User: A tryptophan sits in a loop beside the helices of my target site, on a DUF2267 domain-containing protein from Halobacteria. My starting design is a 65-residue minibinder.

Target: MFGALTESEFKQAVKEVAFRAGRDVDDATVAERVNAAAASFHVVRVEPDAVEHVVPAFDGTEAAYVAGPRAWPTEPEHAEDLPHILDVRARDVDRSALAGRVRQQLRTTVEQAAARGDADRLHDVLDVTYDVETWADVDLADTRGLVDGALANL

Starting binder: MKTKEETIKELVEIAKEIVEEMSKRGFSPREAAQATYMIAILAHQIIFGPPTKEDVKKIKKLLLQ

In silico complex, binder last:
Amino acid sequence: MFGALTESEFKQAVKEVAFRAGRDVDDATVAERVNAAAASFHVVRVEPDAVEHVVPAFDGTEAAYVAGPRAWPTEPEHAEDLPHILDVRARDVDRSALAGRVRQQLRTTVEQAAARGDADRLHDVLDVTYDVETWADVDLADTRGLVDGALANL
Amino acid sequence: MKTKEETIKELVEIAKEIVEEMSKRGFSPREAAQATYMIAILAHQIIFGPPTKEDVKKIKKLLLQ
């Protein structure tokens, strides 16, 4: 479960935190900010038709959100010290199943940043590729090549 | 009026409380930490806009406290 949240749970929790911190936000604003966080690779949206595959504990009636590569690039060395009662296999997120989608999102991000001449964004994407490789055990050297090429053409 | 740093600390503490209530339904503490991070980042984005690398580091550090 808490490797992932349903869309309803996530948006409701975000509204509640914002409200308790003094900000009353409407649903449209929450949705916009959730989309911005996904674009920044802090979260990954799992479409309803993929949810059962990626998060087996969920039934796929709505989208889910999982912690993205920027959220959890490296597990602390003390992760193995977690209590044995935490062996809750049914709630694990299959991040390898999301690797292809995240790779494509990075490629689209590079194309958009190149079109805008946004060098800062291109440098951010380079950093994100290393986080993604840790997050999903995938090789993104080709993506970094695209970023290097885009930076050279500015 | 609260500083940005005080507000970030508050966001993390509130997110921990909300996730703790959710975790009483039998979920693992590891998954709870990831959920807390997601919620805190989104709340930060609502209040302050996109977090900087420094903001992310502060949020992660507060999660471990």

Expert: That tryptophan is the target's Trp72. Every structure and binding outcome here is computed, not measured. Each variant is compared with the parent sequence, meaning the best design up to that point.

User: Does A15Y/E31I/I46Q bind less or more avidly than the starting binder?

Expert: Far less avidly, by prediction. In the parent, binder Ala15 grazes target Val17, Glu31 lies against target Phe2 and Gly3, and Ile46 against target Val25 and Arg33. The variant cannot be placed reliably, so its contacts cannot show which mutation is responsible.

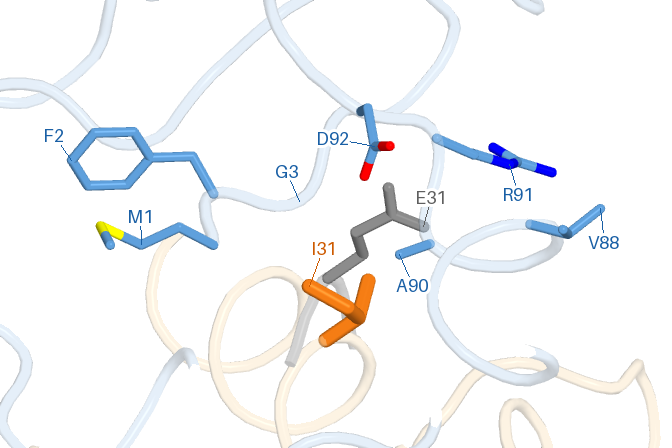
E31I near target Phe2, Gly3 and Asp92, with the old side chain gray, the new one orange and target residues blue. The close-ups each come from a single predicted structure, whose polar contacts are dashed; only those that persist from model to model count as bonds in the text.

User: Does I18V/I47F retain, exceed or fall short of the parent's binding?

Expert: It is predicted to exceed it by far. Binder residue 18 keeps target Val17 and trades Glu16 for Ala13. Binder Phe47 reaches target Ala18 and Ala21 as well as Arg23, whose hydrogen bond shifts to the backbone of binder Ile46. Binder Glu21 gains a salt bridge to target Arg20. The ring plausibly covers nonpolar surface that the small alanines leave open, though neither mutation is isolated. Both are carried forward.

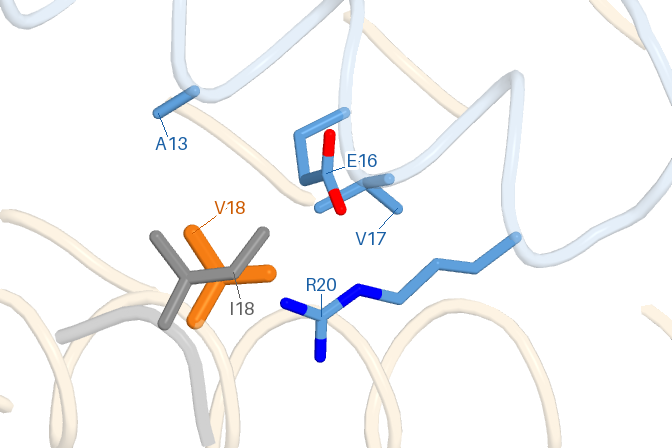
I18V beside target Ala13, Glu16 and Val17.

User: Rank E31L/K60M against the parent sequence: which binds more strongly?

Expert: The parent does, in the prediction. Binder Leu31 touches target Gly3 and Arg91 just as glutamate does. Binder Lys60 hydrogen-bonds to the backbone of target Arg70 and Ala71, whereas methionine, lacking a side-chain donor, rests on Pro73. The salt bridge from binder Lys53 to target Asp127 also goes, so lost polar contacts may contribute.

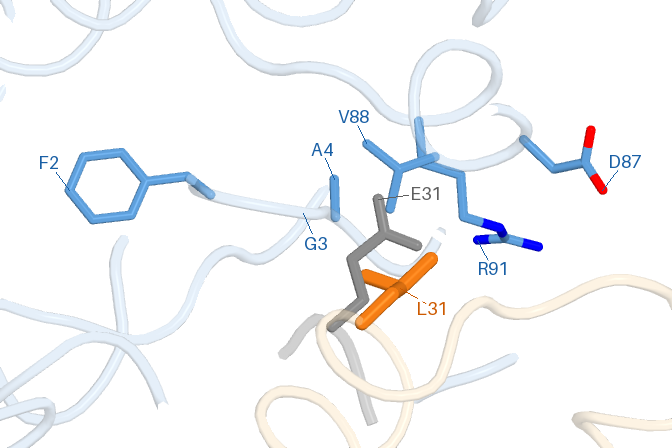
E31L beside target Gly3 and Arg91.

User: Should I expect M38K/K60Y to leave binding intact, or change it?

Expert: Expect a large change for the worse. Binder Met38 normally nestles among target Leu5, Phe10, Val43, Tyr65, Val66 and Ala67, while Lys60 bonds to the target's loop. Burying a charge in that hydrophobic patch is a likely cost, but the variant has no dependable pose and two mutations to blame.

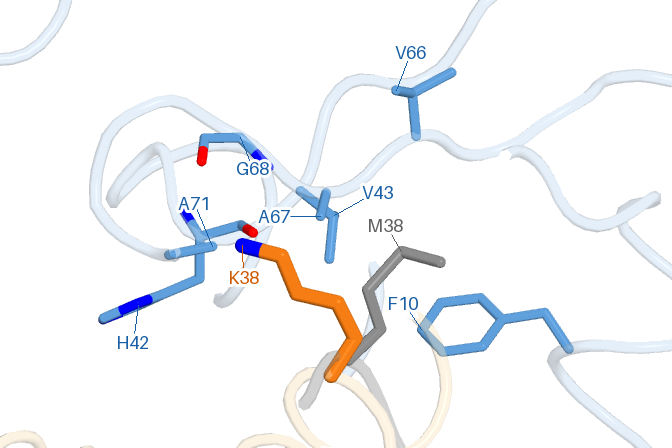
M38K laid onto the parent's pose, near target Phe10, Val43 and Val66.

User: For my report, what is the expected effect of Y37V/L42G/K60R?

Expert: It is expected to enhance binding. Binder Val37 gives up tyrosine's hydrogen bond to target His42 and sits on Ala71 and Trp72. Binder Arg60 keeps target Trp72 without lysine's backbone bonds. Binder Gly42 only brushes target Val14, where leucine also reaches Phe10, Arg33, Val34 and Ala37. Less bulk may let the binder's second helix seat better, but that is an inference. All three mutations join the parent sequence.

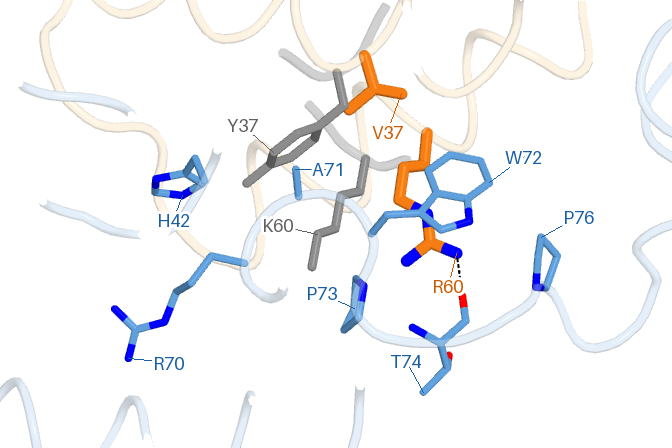
K60R and Y37V near target His42, Ala71 and Trp72.

User: Does E21Q/V56I/L64Y tend to improve or spoil binding?

Expert: Neither, as modelled, so the parent stays. Binder Gln21 loses the salt bridge to target Arg20, Ile56 adds target His42 to its Ala71 contact, and Tyr64 skims target Trp72 where leucine has no lasting contact. These changes may be minor or may cancel.

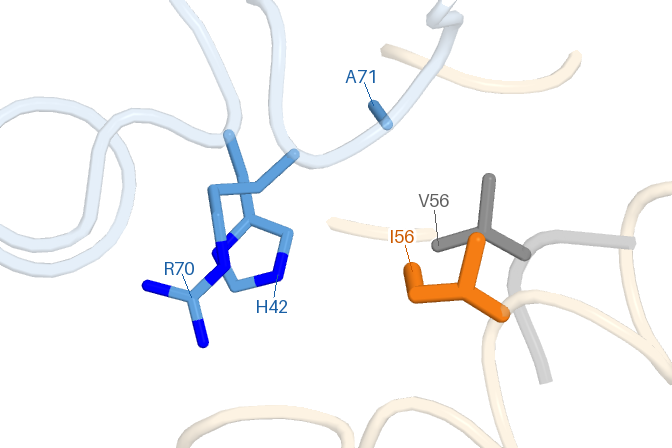
V56I beside target His42 and Ala71.

User: Does E10D/Q45W/L64R bind less or more avidly than the parent?

Expert: About equally, by prediction, and it is not kept. Binder Trp45 retains glutamine's contacts with target Arg33, Ala36 and Ala37, adding Ser40 and hydrogen bonds to His42 and Arg33. The binder's shorter Asp10 loses target Ala21, and its residue 64 remains free. Extra contacts need not make a better design.

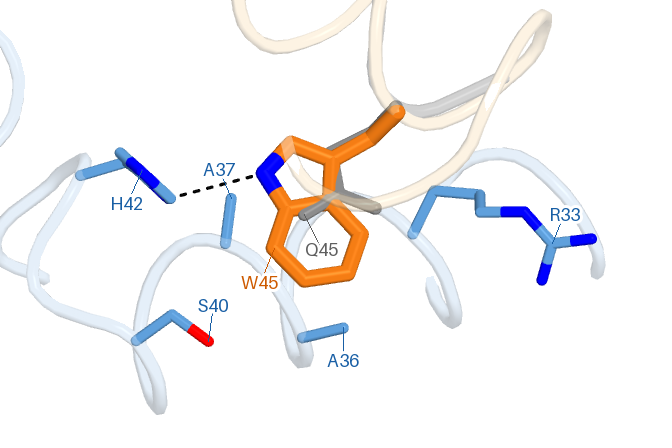
Q45W beside target Arg33, Ser40 and His42.

User: Does Q34H/A43I retain, exceed or fall short of the parent's binding?

Expert: Its computed binding falls short. Binder His34 keeps target Phe2 and Trp72 and adds a hydrogen bond to the Phe2 backbone. Binder Ile43 spreads from target Val17 onto Val14 and Ala18, while binder Ile46 and Phe47 both lose that alanine. The larger residue may displace its neighbours, although histidine could share the blame.

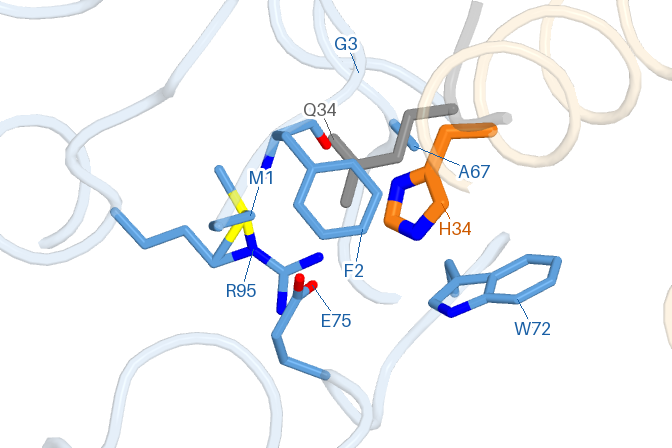
Q34H among target Phe2, Gly3 and Trp72.

User: Which binds more strongly, I41H/G42V or the parent sequence?

Expert: The parent is predicted to. Binder His41 touches target His42 and Ala71, as isoleucine does. Binder Val42 fills the space by target Phe10, Val14, Arg33 and Val34, but binder Ala43 loses target Val17 and binder Ile46 loses target Ala18. A branched side chain may prop the helix away, or the more polar histidine may fit less well.

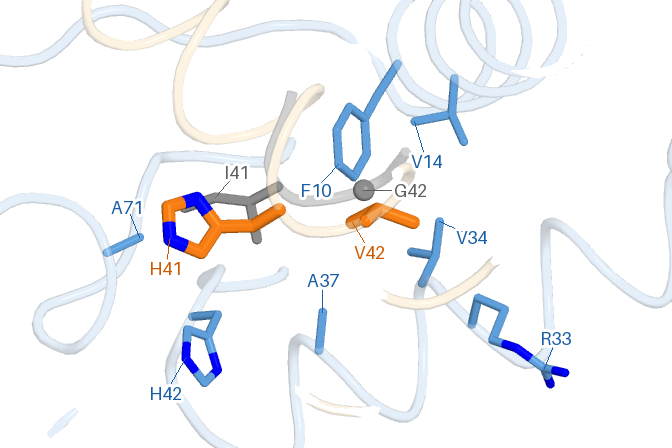
G42V and I41H near target Phe10, Val14 and His42.

User: Should I expect E10L/V18F/V56W to leave binding intact?

Expert: No, expect it to become far worse. Binder Leu10 still touches target Ala21, but Phe18 exchanges target Val17 for Glu16, and Trp56 extends from target Ala71 onto Trp72 and Pro73. Binder Val37 loses its hold on that loop, and binder Glu17 its salt bridge to target Arg20. The two large rings may crowd out their neighbours.

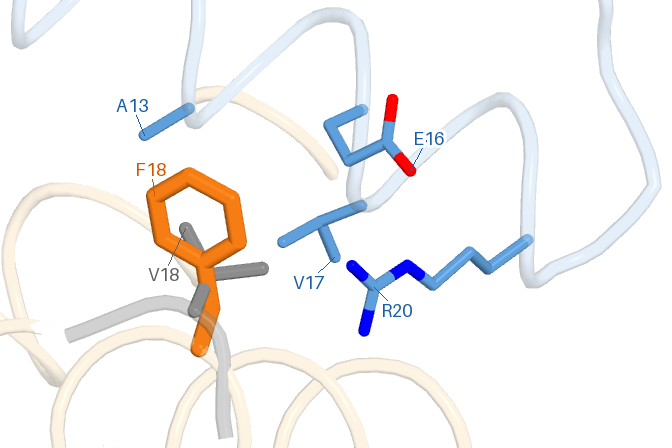
V18F beside target Ala13, Glu16 and Val17.

User: In short, what is the expected effect of G42A/R60E?

Expert: Essentially none is expected, so the parent stays. Binder Ala42 rests on target Phe10 and Val14, which glycine leaves largely uncovered, and binder residue 60 moves from target Trp72 to Pro73. Unless the effects offset each other, a methyl group fits at 42 and positive charge is dispensable at 60.

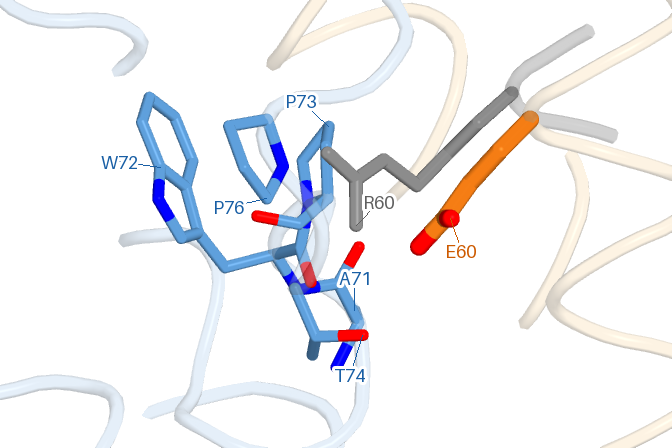
R60E beside target Trp72 and Pro73.

User: Does E17W/M22E/R30I tend to improve or spoil binding?

Expert: It seems to do neither in the prediction, and is set aside. Binder Trp17 lies against target Arg20 in place of a salt bridge, and Glu22 brings a like charge to target Glu9, where methionine simply packs. Binder Ile30, unlike arginine, settles on target Trp72 and Leu82. That hydrophobic gain may balance the poorer electrostatics.

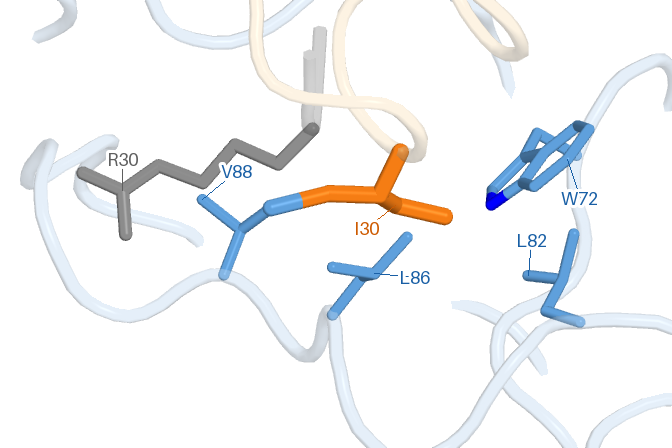
R30I near target Trp72 and Leu82, with the old binder laid onto the new pose.

User: Does V18I/R30E/Q45E bind less or more avidly than the parent?

Expert: About as avidly, as modelled, leaving the parent in place. Binder Ile18 swaps target Ala13 and Val17 for Glu16, and the binder's previously free residue 30 grazes target Trp72. Binder Glu45 gains a salt bridge to target Arg33, while binder Glu21 loses its own to target Arg20. Isoleucine at 18 thus seems tolerable in this company.

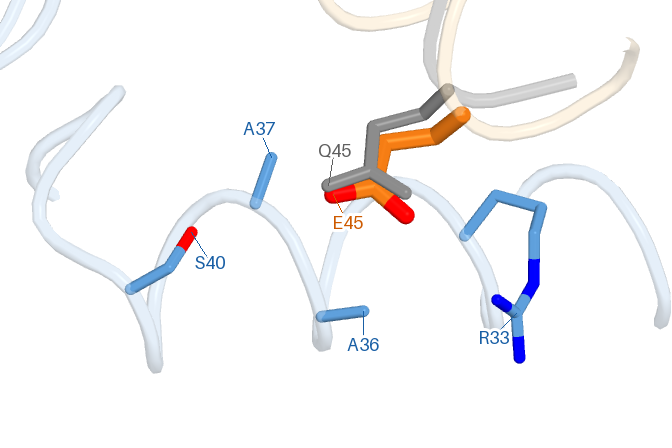
Q45E beside target Arg33, Ala36 and Ala37.

User: Does Q34V/L63A retain, exceed or fall short of the parent's binding?

Expert: It is predicted to exceed it, and both mutations are carried forward. Binder Val34 touches target Phe2 and Trp72 as glutamine does, while Ala63 gives up leucine's contact with that tryptophan. Binder Lys53 regains its salt bridge to target Asp127, and binder Phe27 returns to target Arg91. A compact nonpolar residue may suit the two aromatic rings, though trimming residue 63 could matter as much.

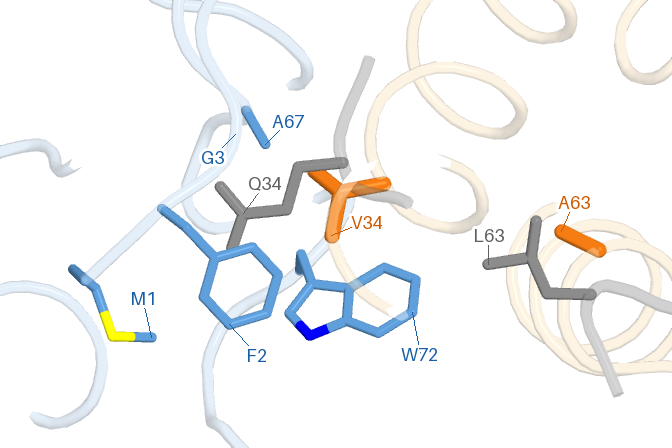
Q34V and L63A near target Phe2 and Trp72.

User: Rank F27L/V34E/V37F against the parent sequence.

Expert: The parent has the stronger predicted binding. Binder Leu27 loses target Arg91, and Glu34 keeps target Trp72 but loses Phe2. Binder Phe37 adds target Ala71 to Trp72, while binder Ile41 and Val56 lose that alanine. Charge beside the rings and crowding at the loop are both plausible costs.

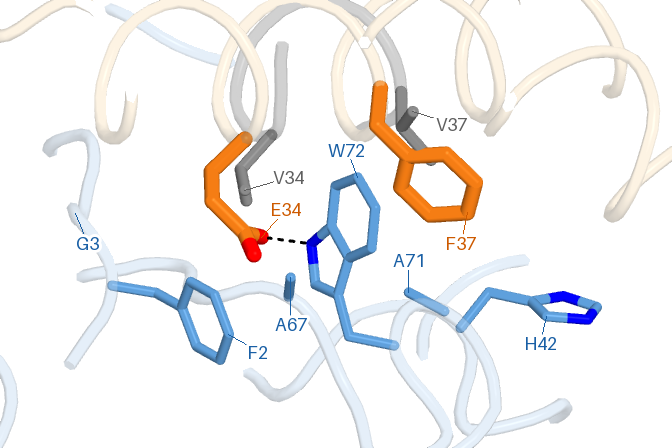
V34E and V37F near target Phe2, Ala71 and Trp72.

User: Should I expect I14V/I41V/Q45M to leave binding intact, or change it?

Expert: Expect it to stay about intact, so the parent remains. Binder Val14 loses target Ala21 but holds Val17 and Arg20, and binder Val41 loses target Ala71 but holds His42. Binder Met45 covers the same residues as glutamine and adds a backbone hydrogen bond to target Arg33. Enough packing apparently survives the trimming.

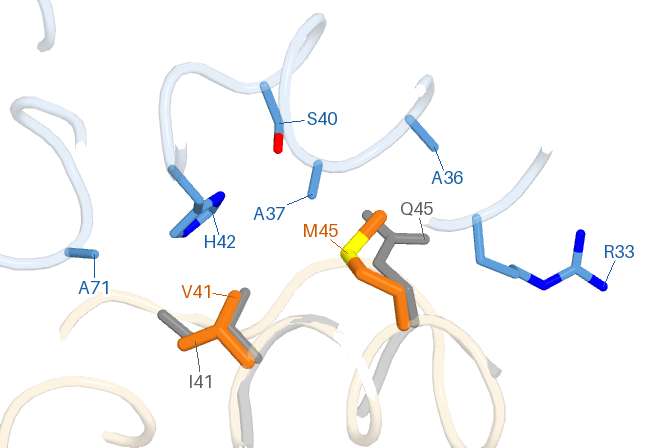
Q45M and I41V near target Arg33, His42 and Ala71.

User: Which design ranks best overall, and what does this target want?

Expert: The best carries I18V/Q34V/Y37V/L42G/I47F/K60R/L63A. It is predicted to bind far better than the start, with a confidently modelled interface.

Best binder: MKTKEETIKELVEIAKEVVEEMSKRGFSPREAAVATVMIAIGAHQIFFGPPTKEDVKKIRKLALQ

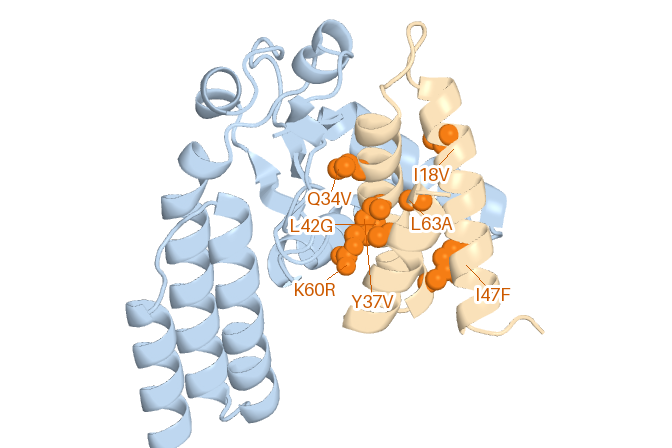
The whole final complex, with the target pale blue, the binder pale orange and side chains that differ from the start as orange spheres.

The predictions favor a hydrophobic centre, with binder Met38 against the target's strands and binder Ile39 against target Phe10, Val14 and Val17. Beside it, they favor modest aliphatic residues at binder positions 14 and 18, with Ile46 and an aromatic residue 47 near target Ala18 and Arg23. Compact valines at binder positions 34 and 37 suit target Trp72, and glycine or alanine suits binder position 42.

At the rim, binder Glu17 and Glu21 pair with target Arg20, binder Lys53 pairs with target Asp127, and binder Arg60 lies on target Trp72. None of these looks indispensable, and binder position 45 accepts varied chemistry.

The predictions disfavor variants with charge at binder positions 34 or 38, large rings at 18, 37 or 56, or branched residues at 42 or 43. Because the mutations come in groups, each of these preferences is an inference.